# Substitutions in a minibinder against a Rhodobacterales nucleotidyltransferase domain protein

The target is a nucleotidyltransferase domain protein from Rhodobacterales.

Target sequence: MQLQADKAKEMKMVSKGAELRAQHADLDRLVVLCQSELSAVQVWLFGSRARGDHHANSDFDILAILPDDAPDAAEDPITVFLLRRRSGLHADLLVARLTDFEGARDTVNTISFIVHREGVRLDV

Starting binder sequence: SRARRQARLARLIELAREARPAFRAKRAAYEEAVRRDPDGPETRVAREEYEDVRDFYGSLLKMILLISPAAHRRVMAE

Predicted complex (target, then binder):
């Protein structure tokens, strides 16, 4: 009974990321663009909005995680900037390859360290 | 790979150095327009131009920081 209830709750849990995308159409649009145009395998929110200590006009800090075999064009800073601009979201969009992101998870003062500890998944 | 990360870092640094004069110029033009008439149409245009280049330049600096805090410190010191 309790184990089945826990499993059902886990399967039905609405993610914080899903709620944020429902509240901010431009955030949802950016996540979809990261997935469709960059082949992002994860998309993370971090910073004040992930911690909940933000103000209404705080920027979104977004990290899109690319597969290691992503083309160099997916990391091109002009491509990344224009993609964020197309979403309409006031955001800082950064990209990292999966191996780099995981490799820095325990390196203090890196964005990977911060994201692994306070980040909110937006792609699930 | 290390070679790919190093090439990406070099490109980001190059773009940031290229964008910096435009960033400084647009910031100065915006600040001057605000001093003349903070709510005027000239200030609105200058703000839009400044914010565009600020956002691009800022994105480059943040990506550099993601890859190499040491490289970020060097670029900021210039």
């Amino acid at each position: 009974m309790q184990l089945q209830a826990d499993k059902a709750k886990e399967m039905k849990m609405v993610s914080k990321g899903a709620e944020l995308r429902a509240q901010h159409a431009d955030l949802d649009r950016l996540v979809v663009l990261c997935q469709s145009e960059l082949s992002a395998v994860q998309v993370w929110l971090f910073g004040s909005r992930a911690r909940g200590d933000h103000h209404a006009n705080s920027d979104f800090d977004i990290l899109a995680i690319l597969p290691d075999d992503a083309p160099d064009a997916a990391e091109d800073p002009i491509t990344v900037f224009l993609l964020r601009r197309r979403s309409g979201l006031h955001a800082d969009l950064l990209v990292a390859r999966l191996t780099d992101f995981e490799g820095a998870r325990d390196t203090v003062n890196t964005i990977s360290f911060i994201v692994h500890r306070e980040g909110v998944r937006l792609d699930v | 790979s290390r070679a790919r990360r190093q090439a990406r870092l070099a490109r980001l640094i190059e773009l940031a150095r290229e964008a910096r004069p435009a960033f400084r110029a647009k910031r100065a033009a915006y600040e001057e327009a605000v001093r003349r008439d903070p709510d005027g149409p000239e200030t609105r245009v200058a703000r839009e131009e400044y914010e565009d280049v600020r956002d691009f330049y800022g994105s480059l600096l943040k990506m550099i920081l993601l890859i190499s805090p040491a490289a970020h410190r060097r670029v900021m010191a210039e």

Every structure and binding outcome described here is predicted by computation rather than measured.

## Step 1: F56E

F56, in binder helix 2, rests against target I78 and F81. Replacing it with glutamate gives a poorer predicted binder, so the starting design remains the template. The variant cannot be placed reliably on the target, probably because a charged carboxylate suits this hydrophobic patch poorly.

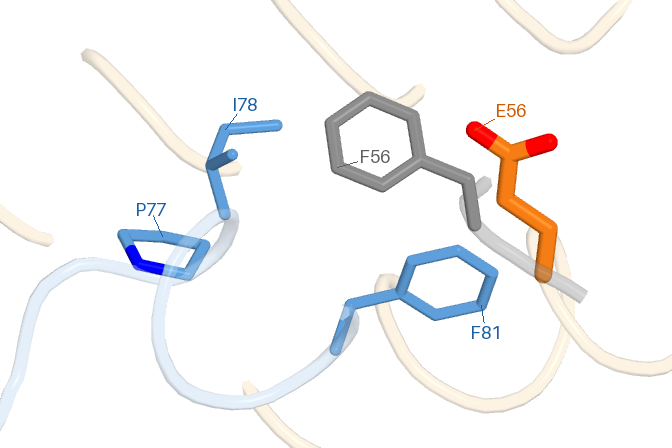
F56E beside target P77, I78 and F81, with the old side chain in gray, the new one in orange and target residues in blue. These views use one predicted model apiece and draw its polar contacts as dashes; some don't hold up in repeat predictions, and the text doesn't count them.

## Step 2: D55S

Binder D55, in helix 2, lies against target F81 and is changed to serine. Predicted affinity rises, and D55S enters the template. S55 hydrogen-bonds to target R84, while binder R4, S59 and K62 gain contacts with target D100, D92 and L94, respectively. A small neutral residue may fit beside the aromatic ring more easily than a carboxylate.

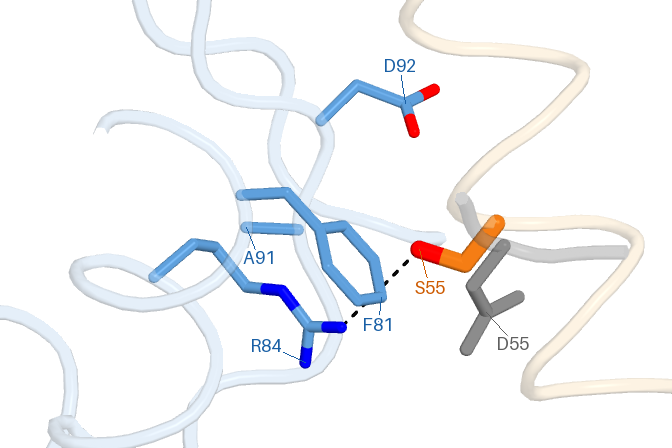
D55S with target F81, R84, A91 and D92.

## Step 3: R8P

Proline replaces R8 of binder helix 1, which packs against target E75, forms a salt bridge with it and hydrogen-bonds to its backbone. Computed binding goes down, and the substitution is dropped. The binder sits differently, with P8 only grazing target T110. Proline lacks a backbone NH and probably distorts the helix.

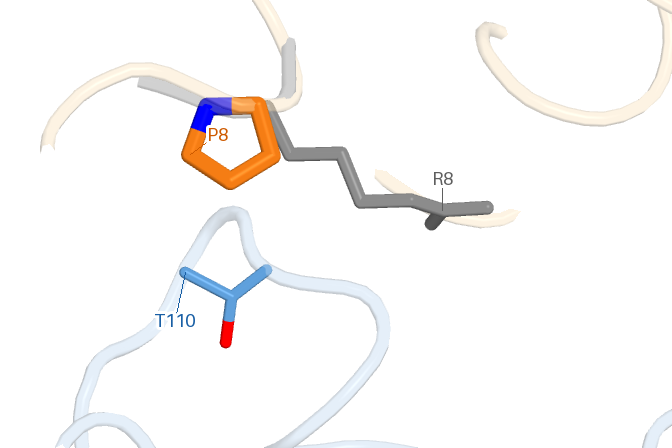
R8P near target T110, with the old binder superimposed on the new pose.

## Step 4: P69N

P69, in binder helix 3, brushes target N109 and T110 and is exchanged for asparagine. Predicted affinity is essentially unchanged, and the template keeps proline. N69 skims the same residues and V108, suggesting a peripheral position that contributes little.

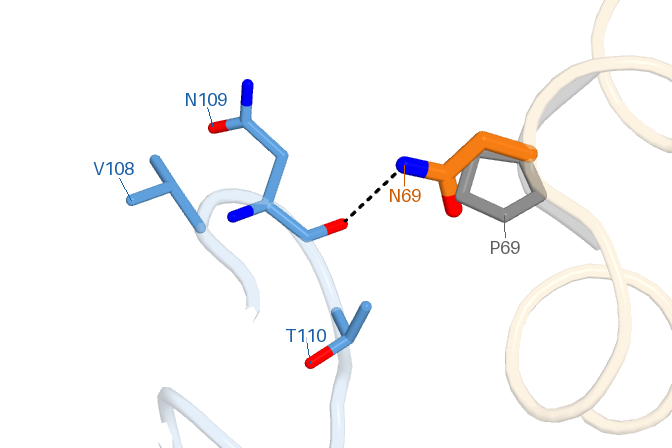
P69N with target V108, N109 and T110.

## Step 5: F56A

Alanine removes the ring that binder F56 sets against target I78 and F81. The variant underperforms in silico and is set aside. A56 still touches F81 but no longer reaches I78. Together with F56E, this suggests that the patch needs a large hydrophobic partner and that being uncharged is not enough.

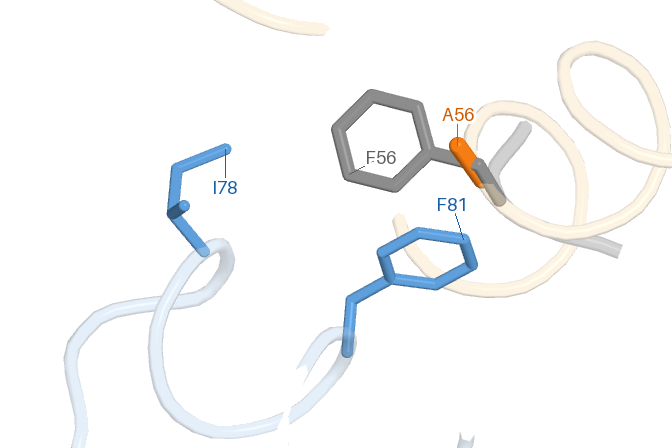
F56A with target I78 and F81.

## Step 6: L66I

Binder L66, in helix 2, contacts target I111 and is swapped for its isomer isoleucine. The substitution is expected to hurt, so leucine stays. I66 meets target L94 as well as I111, and binder R8 gains a hydrogen bond to the target V95 backbone, but binder M63 leaves target V80. These contacts do not clearly explain the decline; the lower helix propensity of β-branched isoleucine may contribute.

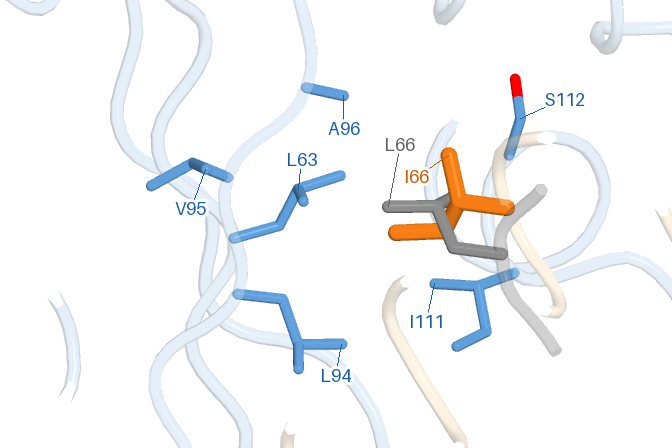
L66I with target L63, L94, V95, A96, I111 and S112.

## Step 7: R11K

R11, in binder helix 1, forms a salt bridge with target D76. With lysine in its place, computed binding holds about level, and the template is unchanged. K11 makes only marginal contact with D76, while binder R4 trades its salt bridges to target E75 and D100 for pairing with D72. The D76 bridge appears dispensable, unless this rearrangement compensates.

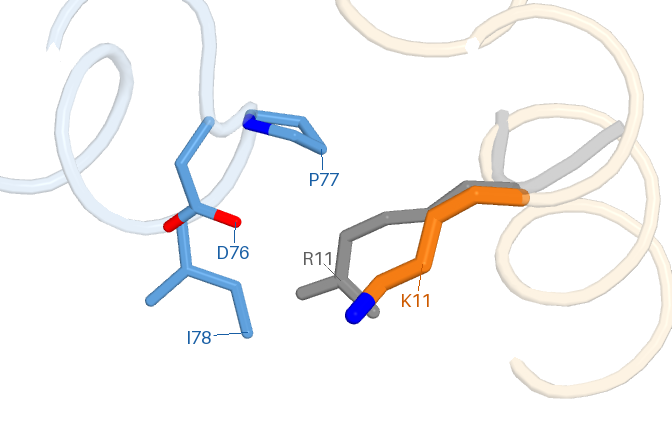
R11K with target D76, P77 and I78.

## Step 8: F23Y

Tyrosine adds a hydroxyl to binder F23, a helix 1 residue with no consistent target contact. The variant performs much like the template in silico and is not adopted. Y23 also makes no lasting contact, which likely explains the indifference.

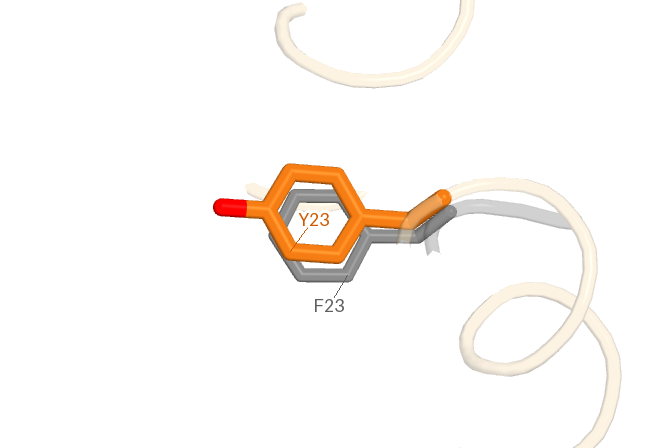
F23Y, with no target residue near enough to be drawn.

## Step 9: E51L

Binder E51, in helix 2, has no stable partner on the target and is changed to leucine. The result is a better predicted binder and becomes the template. L51 packs against target H90, binder D52 gains a salt bridge to target R84, and binder S55 hydrogen-bonds to the target A91 backbone. Binder L66 also reaches target A96, although binder S59 and M63 lose contacts with target D92 and V80, respectively. Leucine plausibly offers the histidine ring a nonpolar surface that helps seat the helix.

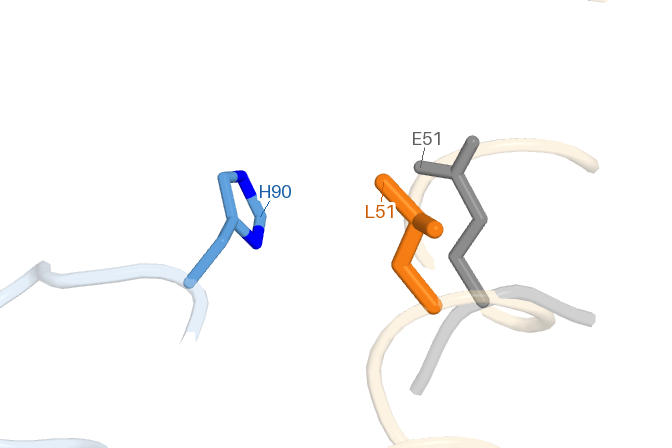
E51L with target H90.

## Step 10: S59A

S59, in binder helix 2, now only brushes target D92, L93 and L94. When alanine replaces it, computed binding goes up, and S59A is carried forward. A59 packs against D92, though the bond from binder S55 to target R84 and the contact of binder M63 with target P77 disappear. Alanine favors helices and may avoid the cost of burying a poorly paired hydroxyl.

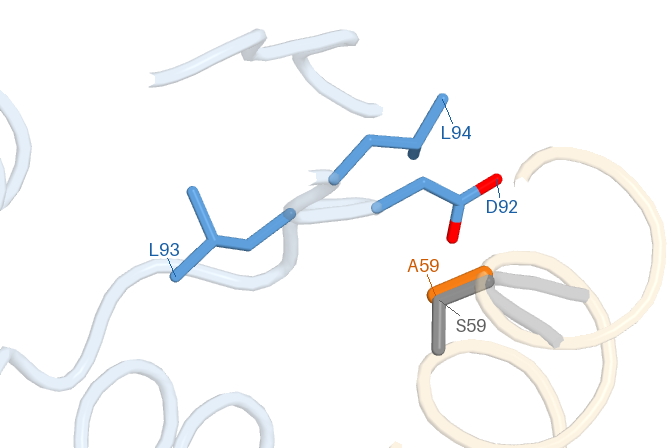
S59A with target D92, L93 and L94.

## Step 11: A59H

Histidine is introduced where binder A59 meets target D92. Predicted affinity falls sharply, and the template retains alanine. H59 hydrogen-bonds to the backbone of target P77 and L93 and packs against V80 and F81. Despite these and other gains, binder E48 and L51 lose target H90, and binder D52 loses its bridge to target R84. The ring probably wedges helix 2 out of its preferred seating.

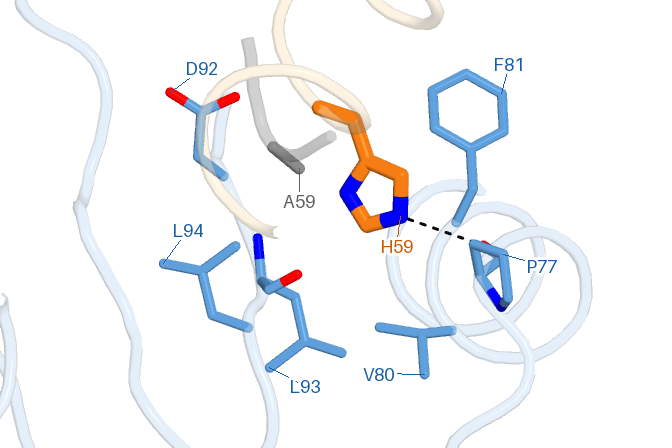
A59H with target P77, V80, F81, D92, L93 and L94.

## Step 12: R8L

Leucine replaces binder R8, which engages target E75 through packing, a salt bridge and a backbone hydrogen bond. The variant outperforms the template in silico and takes its place. L8 lies against target E75 and P77; binder M63 gains target V95, while binder L66 loses target A96. Nonpolar packing apparently serves better than charge pairing here, provided the residue, unlike proline, supports the helix.

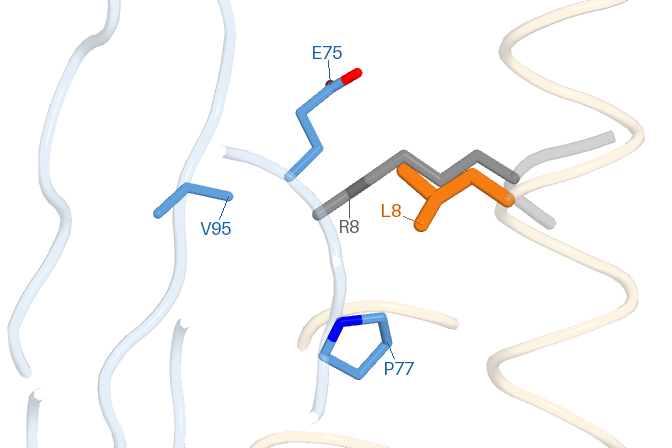
R8L with target E75, P77 and V95.

## Step 13: K62H

Binder K62, in helix 2, forms salt bridges with target D61 and D92 and lies along D92 and L94. Substituting histidine is expected to hurt, and lysine is kept. H62 preserves the packing and hydrogen-bonds to D92, but the salt bridges vanish, as does the bond from binder S55 to target A91. Shorter and mostly neutral, histidine seems a poor match for these aspartates.

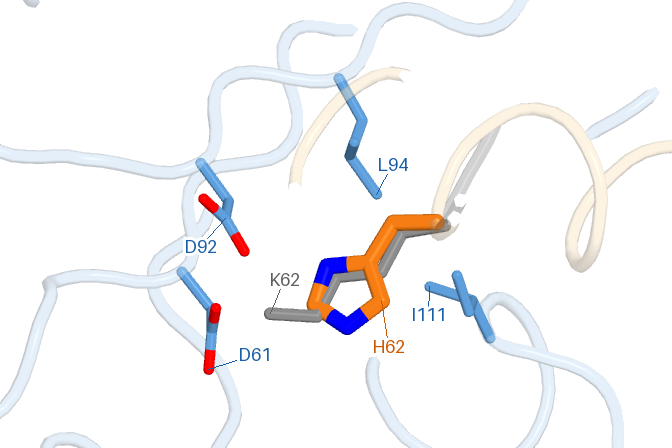
K62H with target D61, D92, L94 and I111.

## Step 14: D52W

Tryptophan replaces D52 of binder helix 2, which pairs with target R84 and R85. Computed binding goes down steeply, so the template stands. W52 packs against target F81 and R85, and binder S55 regains target R84, but binder E48 and L51 release target H90 and binder R54 loses its bridge to target D59. Lost charge pairing and added bulk probably both contribute.

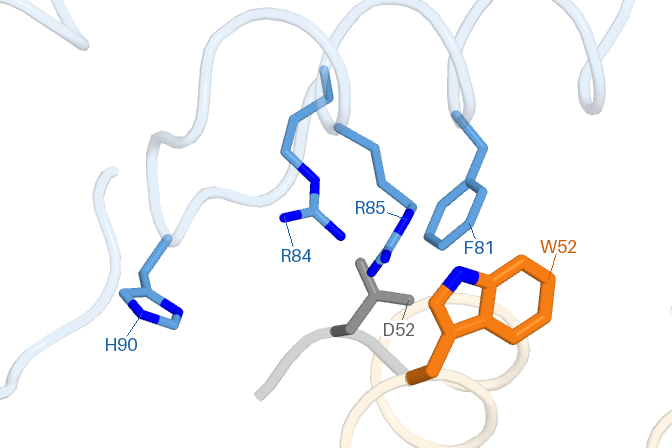
D52W with target F81, R84, R85 and H90.

## Step 15: A59W

Binder A59, which rests on target D92, is enlarged to tryptophan. This is a much poorer predicted binder and is discarded. W59 contacts target P77, V80, F81 and R84, but the binder shifts, its L8 leaving target E75 and its E48 and L51 leaving target H90. As with histidine, a large ring seems to gain local contacts at the expense of the overall fit.

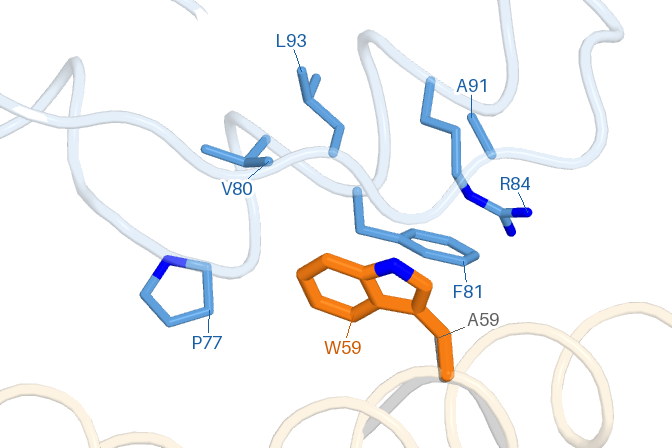
A59W with target P77, V80, F81, R84, A91 and L93, the old binder overlaid on the new pose.

## Step 16: L12N

L12, in binder helix 1, packs against target P77 and is changed to asparagine. Predicted affinity rises, and L12N joins the template. N12 only grazes P77, and binder L8 also loses its packing there. The contacts do not account for the improvement.

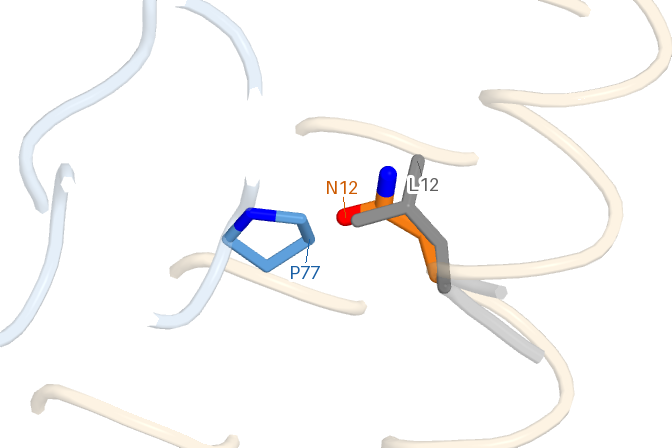
L12N with target P77.

## Step 17: R11K

Lysine again replaces binder R11, which now touches target P77 besides pairing with D76. Predicted affinity stays about the same, and arginine remains. K11 keeps the P77 contact without the salt bridge, and binder R47 gains a hydrogen bond to target N57. The D76 pairing again appears nonessential.

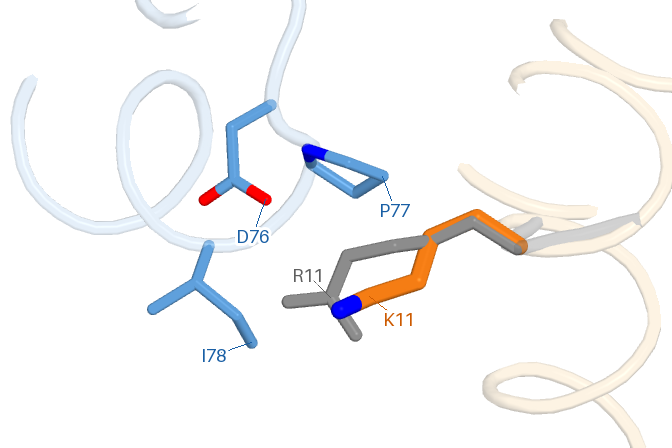
R11K in the current template, with target D76, P77 and I78.

## Step 18: L51E

Binder L51, which lies against target H90, is returned to glutamate. The reversion underperforms in silico, and leucine is retained. E51 scarcely reaches H90, binder E48 loses its hydrogen bond to that residue, and binder D52 loses target F81 and R84, although binder S55 bonds to R84 again. This supports the inference that nonpolar packing at position 51 steadies neighboring contacts.

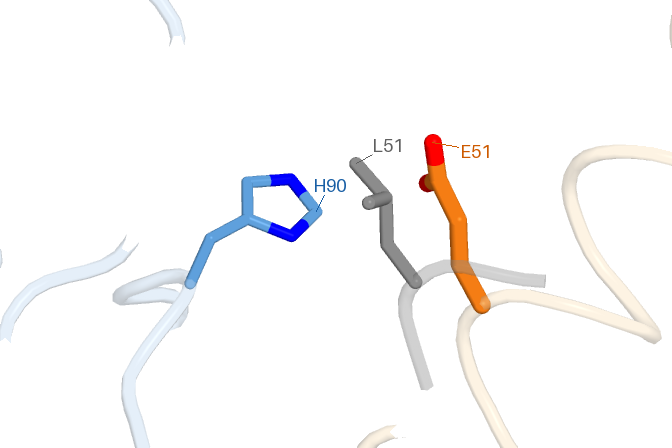
L51E with target H90.

## The best design and what the predictions favor

The best design carries R8L, L12N, E51L, D55S and S59A. It is a far better predicted binder than the start, with a confidently modelled interface.

Final binder sequence: SRARRQALLARNIELAREARPAFRAKRAAYEEAVRRDPDGPETRVAREEYLDVRSFYGALLKMILLISPAAHRRVMAE

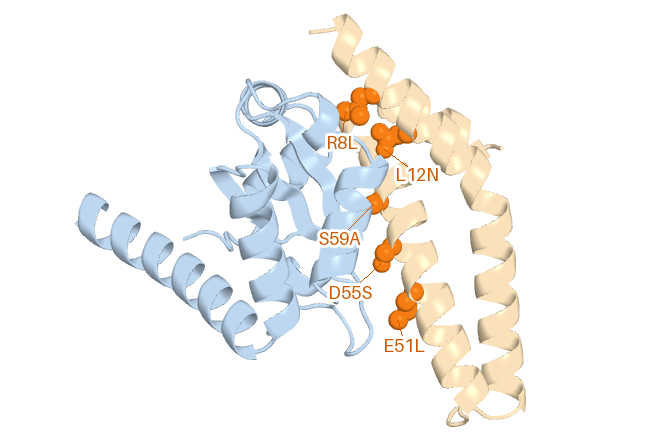
The whole final complex, with the target in pale blue, the binder in pale orange and side chains that differ from the start as orange spheres.

On binder helix 1, the predictions favor leucine at position 8, against target E75, and, for unclear reasons, asparagine over leucine at 12. Position 11 accepts arginine or lysine. Binder R4 and R5 pair with acidic target residues in the model, but neither is varied.

On binder helix 2, they favor a large hydrophobic residue at 56 for target I78 and F81, leucine at 51 for target H90, and leucine over isoleucine at 66 for target I111. Complementary charges flank the center: aspartate at 52 for target R84 and R85, and lysine at 62 for target D61 and D92. Between them, small neutral side chains do best, with serine at 55 and alanine at 59.

The predictions disfavor proline at binder position 8, acidic residues at 51, 55 or 56, alanine at 56, histidine at 62 and, most strongly, bulky rings at 52 or 59.